# Reshaping a nanobody against a DUF4429 protein

Our target is a DUF4429 domain-containing protein from Ignavibacteriota, possibly just one domain of it: MLYSIPFSFPETYGGLAETDGIARFDGEHLTLEFQVRDSVFGVVKSEVKEITLPVEEIATVHYKRGRFSGRLSIRSHKIVQEIPVQKGGEFILSFKRRHRDEGEEFASILQLRVSEAKLRRLEGE

Our starting binder is a nanobody: QVQLVESGGGLVQAGGSLRLSCAASGFTNNNYLVAWYRQAPGKEREWVAAILWSTGSTKYADSVKGRFTISRDNAKNTVYLQMNSLKPEDTAVYYCYVLASNHYWGQGTQVTVSA

This is the structural model for those sequences.
Amino acid sequence: MLYSIPFSFPETYGGLAETDGIARFDGEHLTLEFQVRDSVFGVVKSEVKEITLPVEEIATVHYKRGRFSGRLSIRSHKIVQEIPVQKGGEFILSFKRRHRDEGEEFASILQLRVSEAKLRRLEGE
Amino acid sequence: QVQLVESGGGLVQAGGSLRLSCAASGFTNNNYLVAWYRQAPGKEREWVAAILWSTGSTKYADSVKGRFTISRDNAKNTVYLQMNSLKPEDTAVYYCYVLASNHYWGQGTQVTVSA
């Protein structure tokens, strides 16, 4: 089953630009598809970028449900160059208020699959 | 291949002026915006001025309005930030940013304003 949810990268551009993105998860790969859009003049848009991470590259997943947004924090084992803001391999996906419940479900499924992949690695040792 | 090179940073006394330059190369059209960002130690990166290349339209953050001016030189593919009436709180690394078909960050230039 393919799960998809609209997202943005929070606080990436200080209000000068925003991201429009779709996060997709098929149980094995997290795919981020996004575009950077000018919020000041409303004229300029980047090309669409696509990033794919297998669950084995994800170290931690944490979801915070806020009043006005949902935030999914993901830490990867390696730096993902194309993601605009990272701190120590951690990046955040922000979901709009109307998608907070979908965001919680998306995060739960991702966390489950990441945990299962980690357990399989430990069992094989 | 897009390249951004900032220059013009340095040490200056409060009340002084500096002009930053961002030389941009490798763009294929004029549908882009250029912005100056700054980041002080321990603070988040913030934009201070932006210019839309196609029209020359500009926008400024409230903290720098009336003191900073962004401009362009089409012949040199260069954007300038004229910083006047500098204050110690303007001390930061200043970054050139371009949004076009892709987005690009410069490596930054240090501006230090002493009391």
């Amino acid at each position: 089953m393919l799960y998809s949810i609209p997202f943005s990268f929070p606080e990436t551009y200080g209000g000068l630009a925003e991201t429009d993105g779709i996060a997709r998860f098929d149980g094995e790969h997290l795919t981020l598809e996004f575009q950077v859009r000018d919020s000041v003049f409303g004229v300029v848009k980047s090309e669409v970028k696509e990033i794919t991470l297998p669950v084995e590259e994800i170290a931690t997943v944490h979801y915070k449900r806020g009043r006005f947004s949902g935030r999914l924090s993901i830490r990867s084992h390696k730096i993902v160059q194309e993601i605009p803001v990272q701190k120590g391999g951690e990046f955040i996906l922000s979901f709009k208020r109307r998608h907070r419940d979908e965001g919680e479900e998306f995060a739960s499924i991702l966390q489950l699959r990441v945990s299962e992949a980690k357990l399989r690695r430990l069992e094989g040792e | 291949q897009v390249q951004l090179v900032e220059s013009g940073g340095g040490l200056v006394q409060a009340g002084g002026s500096l002009r930053l330059s961002c030389a941009a190369s490798g763009f294929t059209n004029n549908n882009y915006l250029v912005a100056w960002y700054r980041q002080a130690p321990g603070k988040e990166r913030e934009w201070v001025a932006a210019i839309l290349w196609s029209t020359g339209s500009t926008k400024y953050a409230d903290s720098v309005k009336g003191r900073f001016t962004i401009s362009r030189d089409n012949a040199k593919n260069t954007v300038y930030l004229q910083m006047n009436s500098l204050k110690p709180e303007d001390t930061a690394v200043y970054y050139c940013y371009v949004l076009a078909s892709n987005h690009y960050w410069g490596q930054g230039t240090q501006v230090t304003v002493s009391a």

The site centers on two stretches of the target, the loop from Tyr13 to Leu16 and the run from Val36 to Lys49. Hydrophobic side chains such as Leu16, Val40 and Phe41 share this surface with charged Asp38 and Lys49. The nanobody meets it with all three CDR loops and some framework residues, which I number sequentially along the chain. Every structure and binding outcome here is computed, not measured.

## 1. Positions 57 and 102

The variant with serine 57 to arginine and asparagine 102 to aspartate is predicted to bind more strongly than the start. In CDR2, Arg57 rests against the target's Phe41, as serine did. In CDR3, Asp102 turns a hydrogen bond with the target's Lys49 into a salt bridge. That charge pairing may help, though we cannot separate the mutations. Both carry forward.

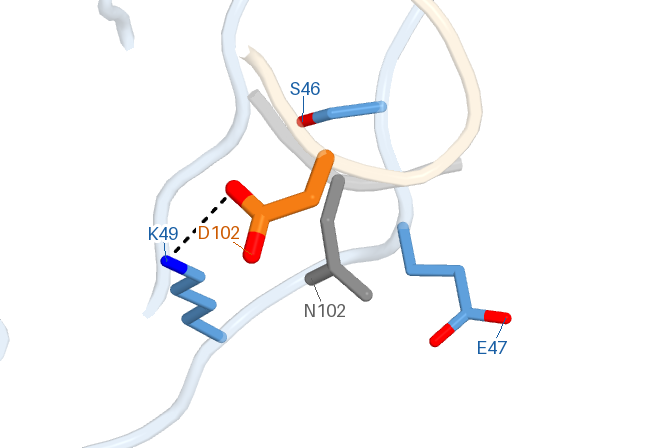
Asparagine 102 to aspartate near Ser46, Glu47 and Lys49, with the old side chain gray, the new one orange and target residues blue. Dashes in these pictures mark polar contacts in a single prediction; a bond that most other predictions lack is treated as absent in the text.

## 2. Position 100

Alanine 100 to glutamine brings a predicted loss of affinity against the best design so far. This CDR3 alanine only grazes the target's Val44, Lys45 and Ser46. Glutamine makes a backbone-to-backbone hydrogen bond with Ser46, which leaves the loss unexplained.

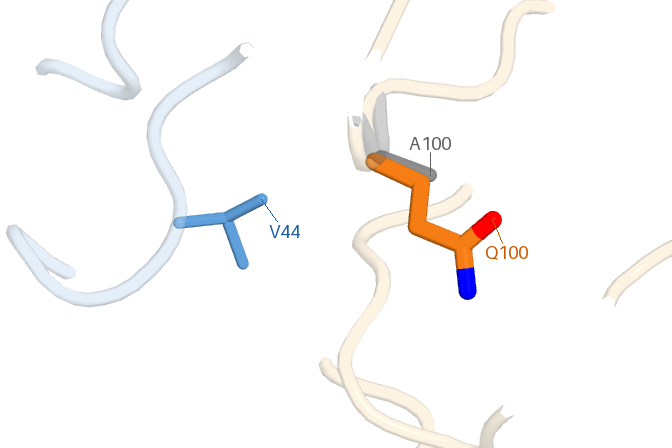
Alanine 100 to glutamine beside the target's Val44.

## 3. Position 52

With leucine 52 to lysine, the binder is expected to engage the target far less readily. Leu52, in CDR2, lies against the target's Phe41 and Val43; with lysine, no reliable complex emerges. I infer that this greasy patch wants a hydrophobic partner.

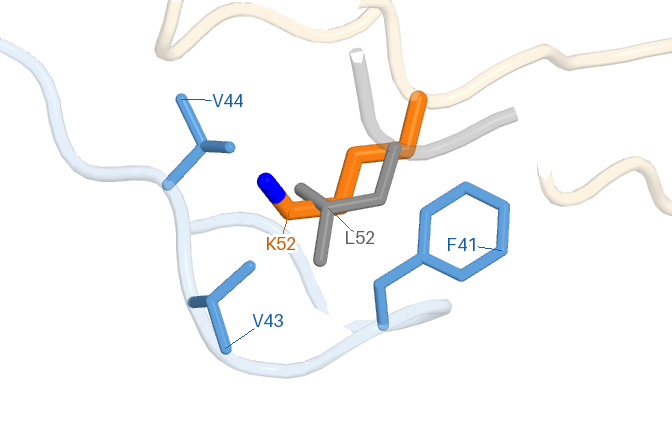
Leucine 52 to lysine near the target's Phe41, Val43 and Val44.

## 4. Positions 52 and 59

The way I read the prediction, leucine 52 to serine with lysine 59 to valine is a large loss for binding. The model cannot place this binder with confidence. Both CDR2 side chains shrink, plausibly uncovering the target's Phe41 and Val43 under Leu52, and Val40 and Phe41 under Lys59. Either mutation could be responsible.

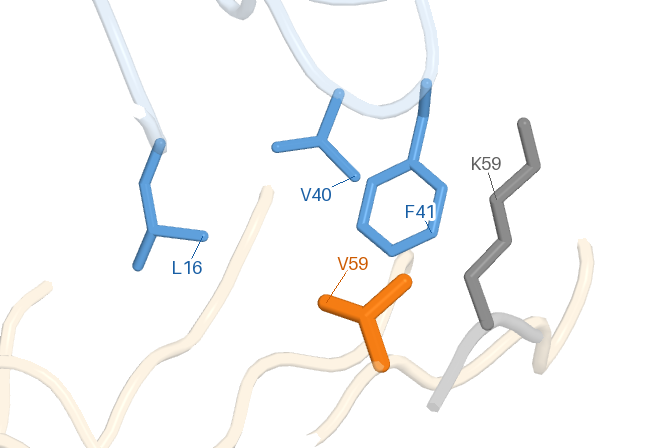
Lysine 59 to valine near the target's Leu16, Val40 and Phe41.

## 5. Position 50

Carrying alanine 50 to leucine, the binder is impaired in modelled binding. In CDR2, alanine touches the target's Phe41, while leucine also reaches Leu16 and Val40. But the binder's Trp47 loses Val40 and its Lys59 loses Phe41, suggesting that the extra bulk displaces neighbors.

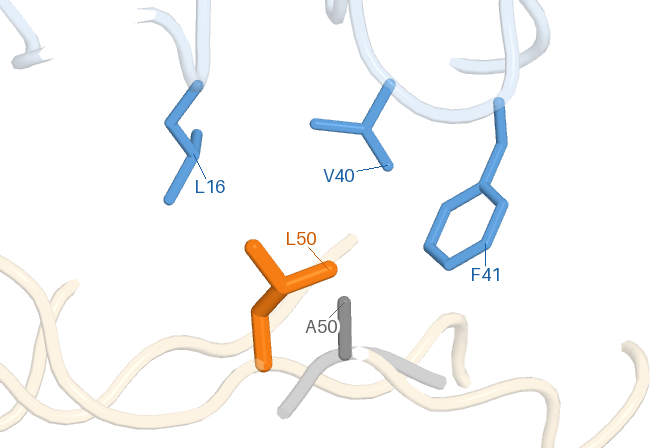
Alanine 50 to leucine among the target's Leu16, Val40 and Phe41.

## 6. Positions 33 and 99

The variant with leucine 33 to glutamate and leucine 99 to proline is expected to bind far less strongly. Leu33 in CDR1 contacts the target's Leu16, Asp38 and Phe41, and Leu99 in CDR3 contacts Val36, Asp38 and Val44. The variant has no trustworthy binding geometry. Glutamate might repel Asp38, proline might distort CDR3, or both.

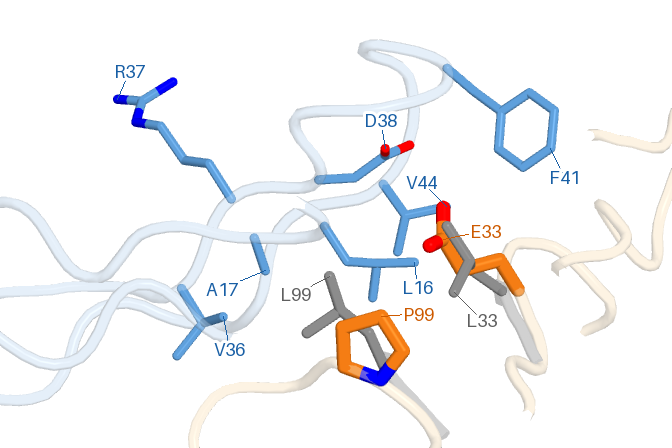
Leucine 33 to glutamate and leucine 99 to proline, laid onto the earlier design's pose, near the target's Leu16, Val36, Asp38, Phe41 and Val44.

## 7. Position 59

Lysine 59 to phenylalanine lowers predicted affinity. The ring touches the target's Val40 and Phe41, as lysine does, but the binder's Trp47 loses Val40. Perhaps a slender, flexible chain shares this space more easily.

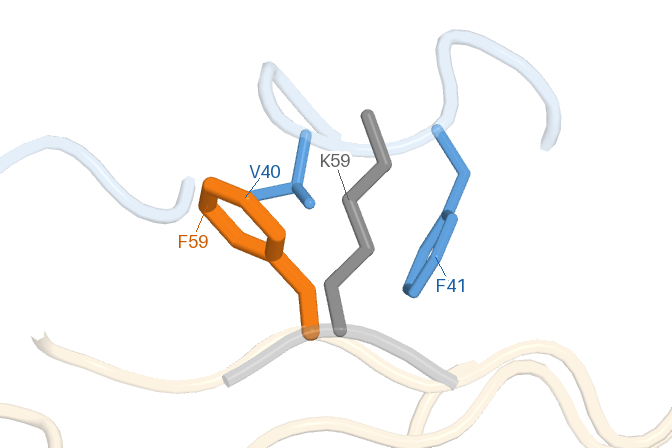
Lysine 59 to phenylalanine beside the target's Val40 and Phe41.

## 8. Positions 35 and 51

With alanine 35 to valine and isoleucine 51 to valine, the binder is predicted to engage the target far less readily, and no convincing complex appears. Ala35, in CDR1, sits against the target's Leu16, while Ile51, in CDR2, only brushes Phe41. Crowding at Leu16 is plausible, but so is altered support for CDR2.

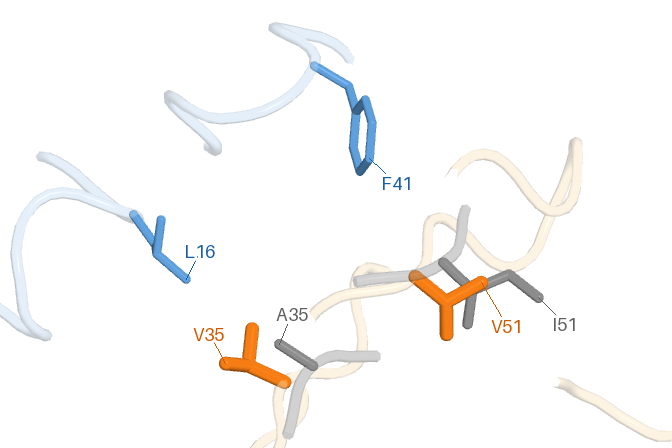
Alanine 35 to valine and isoleucine 51 to valine near the target's Leu16 and Phe41.

## 9. Positions 100 and 101

Alanine 100 to proline with serine 101 to valine looks to me like a loss for predicted binding. Proline presses more closely on the target's Val44, Lys45 and Ser46, but Val101 finds no steady partner, giving up serine's backbone hydrogen bond with the target's Glu47. The binder's Leu99 gains contacts while its Trp47, Ala50 and Tyr97 lose some. Together, the mutations seem to reseat CDR3 at its neighbors' expense.

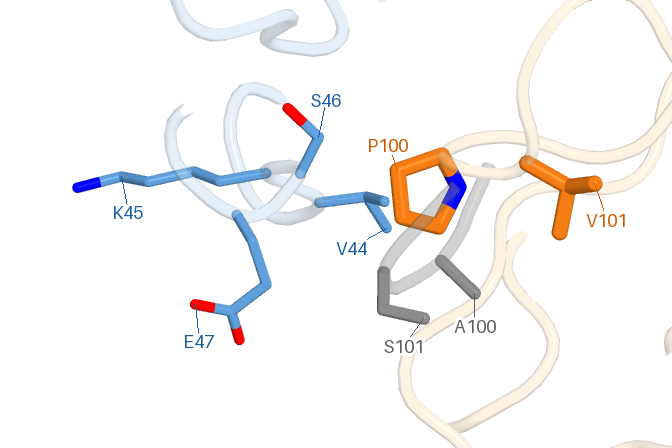
Alanine 100 to proline and serine 101 to valine along the target's Val44, Lys45, Ser46 and Glu47.

## 10. Position 103

Carrying histidine 103 to valine, the binder improves in computed binding. Both CDR3 side chains touch the target's Tyr13 and Val36, so the partners alone don't explain it. A more hydrophobic residue may suit that pair. This becomes the best design so far.

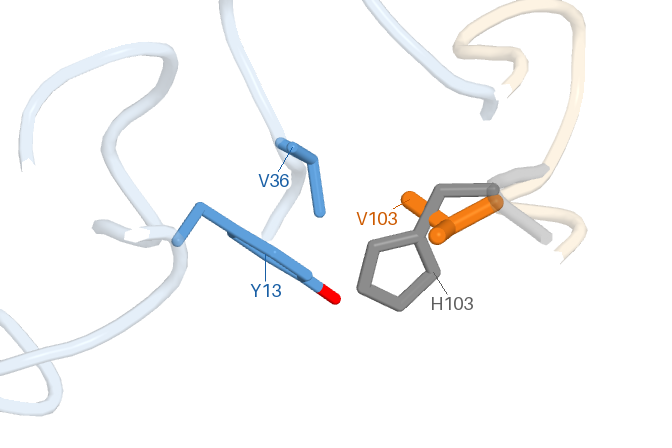
Histidine 103 to valine beside the target's Tyr13 and Val36.

## 11. Position 103

The valine 103 to tryptophan variant is expected to bind about as strongly. The big ring keeps the target's Val36 and trades Tyr13 for Phe34, Ser46, Lys49 and Pro84. The binder's Arg45 gains a salt bridge with the target's Glu11, but the binder's Leu33 and Tyr37 lose their holds on Leu16 and the Tyr13 backbone, respectively. Gains and losses apparently cancel, and valine stays.

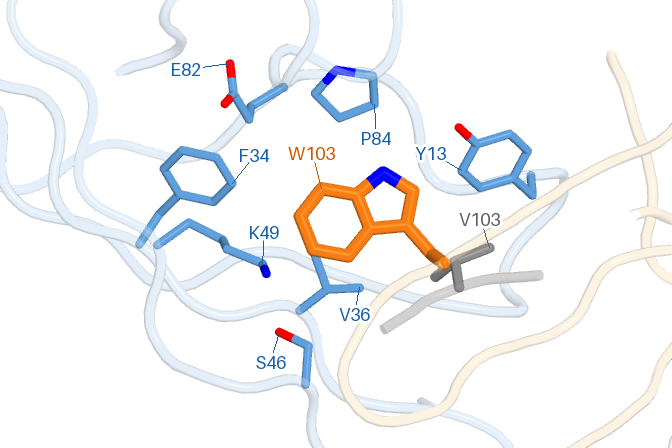
Valine 103 to tryptophan among the target's Tyr13, Phe34, Val36, Ser46, Lys49 and Pro84.

## 12. Position 97

Tyrosine 97 to phenylalanine yields a predicted gain in affinity. At the base of CDR3, either ring lies against the target's Tyr13 and Leu16. Tyrosine's hydroxyl makes no hydrogen bond to the target, so removing it may avoid burying an unpaired polar group. We keep Phe97.

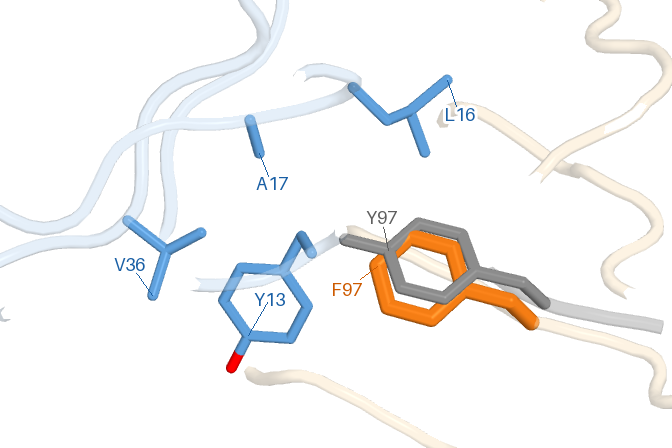
Tyrosine 97 to phenylalanine near the target's Tyr13, Leu16, Ala17 and Val36.

## 13. Position 33

With leucine 33 to arginine, the modelled binder takes to the target far less readily. Arginine still touches the target's Leu16 and Phe41, adding a salt bridge with Asp38 and a hydrogen bond to the Leu16 backbone. Yet the binder's Ala35 and Phe97 lose Leu16, and its Lys59 loses Phe41. The new bonds apparently cannot repay wedging a long, charged chain into this hydrophobic cluster.

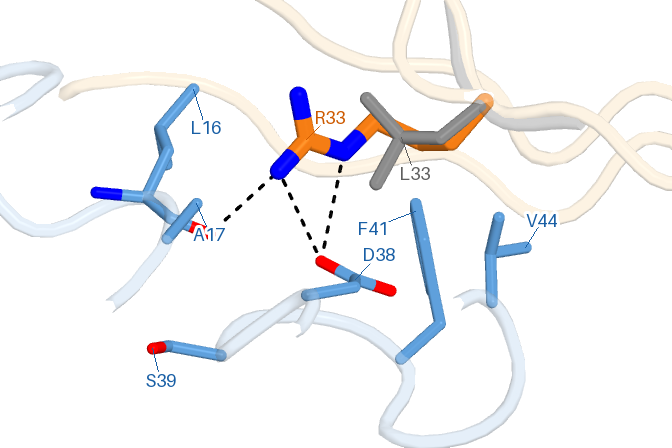
Leucine 33 to arginine near the target's Leu16, Asp38 and Phe41.

## 14. Position 50

As I see the prediction, alanine 50 to tyrosine is a loss for binding. Like leucine earlier, tyrosine reaches beyond the target's Phe41 to Leu16 and Val40. The binder's Leu33, Ala35 and Lys59 lose Phe41, Leu16 and Val40, respectively, which again suggests crowding.

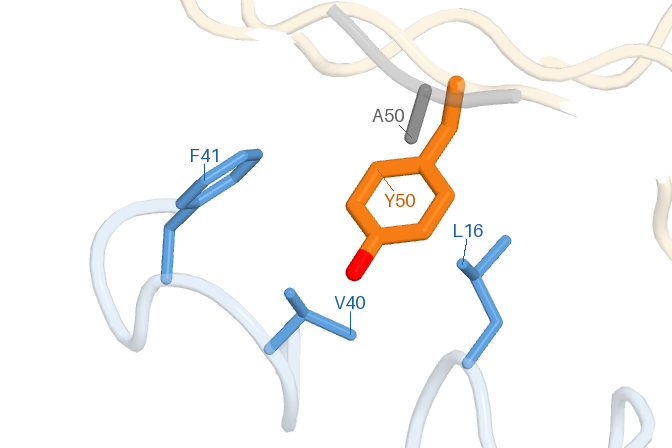
Alanine 50 to tyrosine among the target's Leu16, Val40 and Phe41.

## 15. Position 33

Carrying leucine 33 to valine, the binder is essentially unchanged in predicted binding. Valine keeps the target's Asp38 and Phe41 and swaps Leu16 for Val44, while the binder's Ala35 also loses Leu16. A smaller, uncharged side chain seems acceptable, but leucine stays.

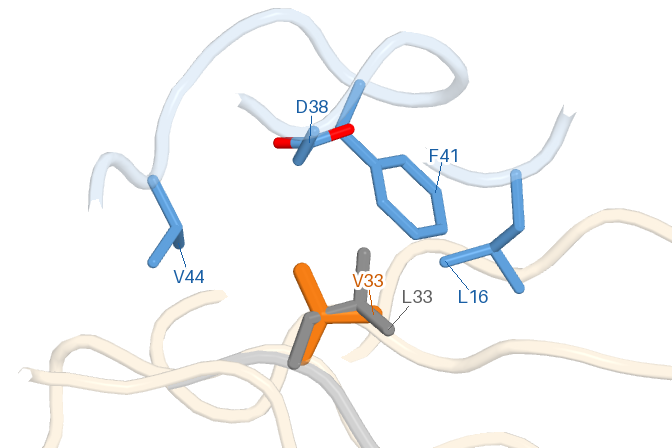
Leucine 33 to valine near the target's Leu16, Asp38, Phe41 and Val44.

## 16. Position 103

The valine 103 to glutamine variant is predicted to bind less strongly. Glutamine hydrogen-bonds to the target's Tyr13 and Lys49 but abandons Val36. The binder's Glu44 gains a salt bridge with the target's Lys87, while its Ala35, Trp47 and Leu99 lose contacts. Considering histidine, valine and tryptophan too, I infer that nonpolar surface matters more here than hydrogen bonds.

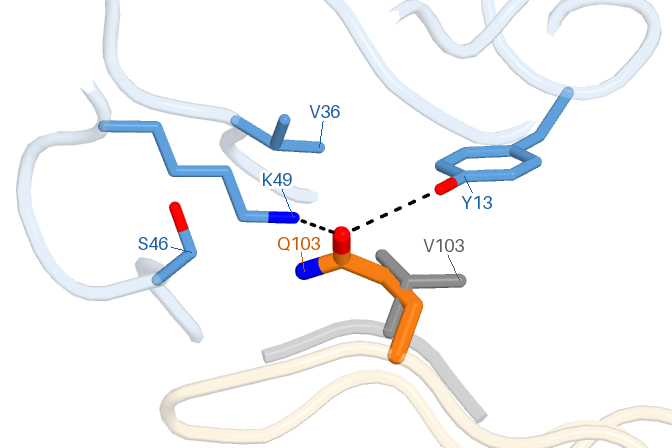
Valine 103 to glutamine near the target's Tyr13, Val36, Ser46 and Lys49.

## 17. Position 33

Leucine 33 to threonine leaves predicted affinity about level. Threonine keeps the target's Phe41 and hydrogen-bonds to Asp38, perhaps offsetting the contact with Leu16 that both it and the binder's Ala35 lose. We stay with leucine.

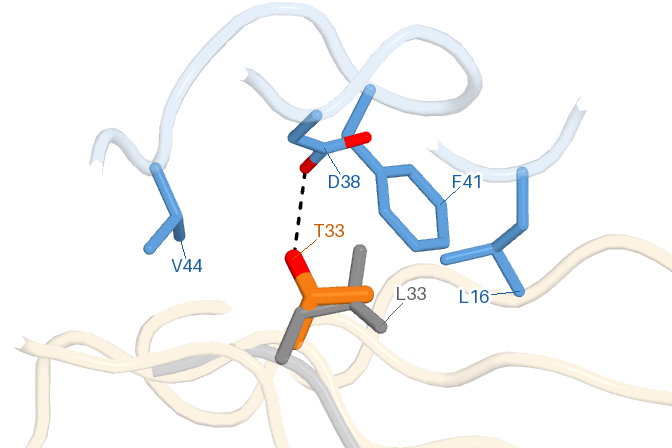
Leucine 33 to threonine near the target's Leu16, Asp38, Phe41 and Val44.

## What the target wants

The best design overall is design 12, carrying Arg57, Phe97, Asp102 and Val103. It has a confidently modelled interface and is predicted to bind far better than the start. Its sequence is: QVQLVESGGGLVQAGGSLRLSCAASGFTNNNYLVAWYRQAPGKEREWVAAILWSTGRTKYADSVKGRFTISRDNAKNTVYLQMNSLKPEDTAVYYCFVLASDVYWGQGTQVTVSA

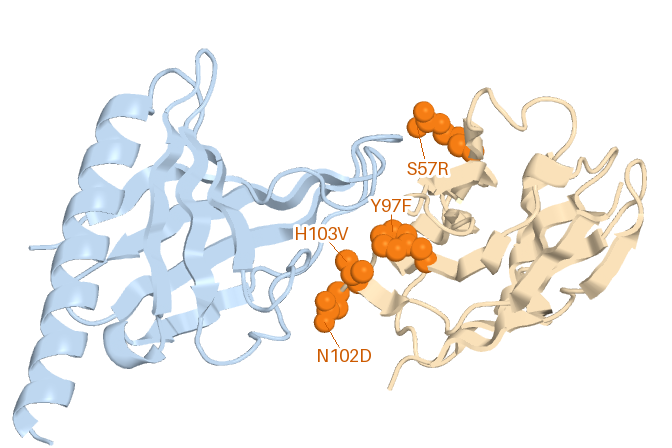
The final complex, with the target pale blue, the binder pale orange and side chains that differ from the start as orange spheres.

The predictions favor close, largely nonpolar packing around the target's Tyr13, Leu16 and Phe41. On the binder, that means phenylalanine at 97, valine or tryptophan at 103, leucine at 52 and small alanine at 50. Position 33 takes an uncharged residue of modest size, whether leucine, valine or threonine. Framework Tyr37 and Trp47 flank the target's Leu16, and the binder's Lys59 covers Val40 and Phe41.

Along CDR3, the favored design keeps Ala100, holds Ser101 against the backbone of the target's Glu47, and pairs Asp102 with the target's Lys49, though Asp102 was only tested alongside Arg57. Ala35 and Leu99 also look worth keeping, on evidence from double mutations alone.

The predictions argue against charge at 33 or 52, bulk at 50, phenylalanine at 59 and glutamine at 100 or 103. Above all, they warn against buying a new contact at the cost of the hydrophobic packing around it.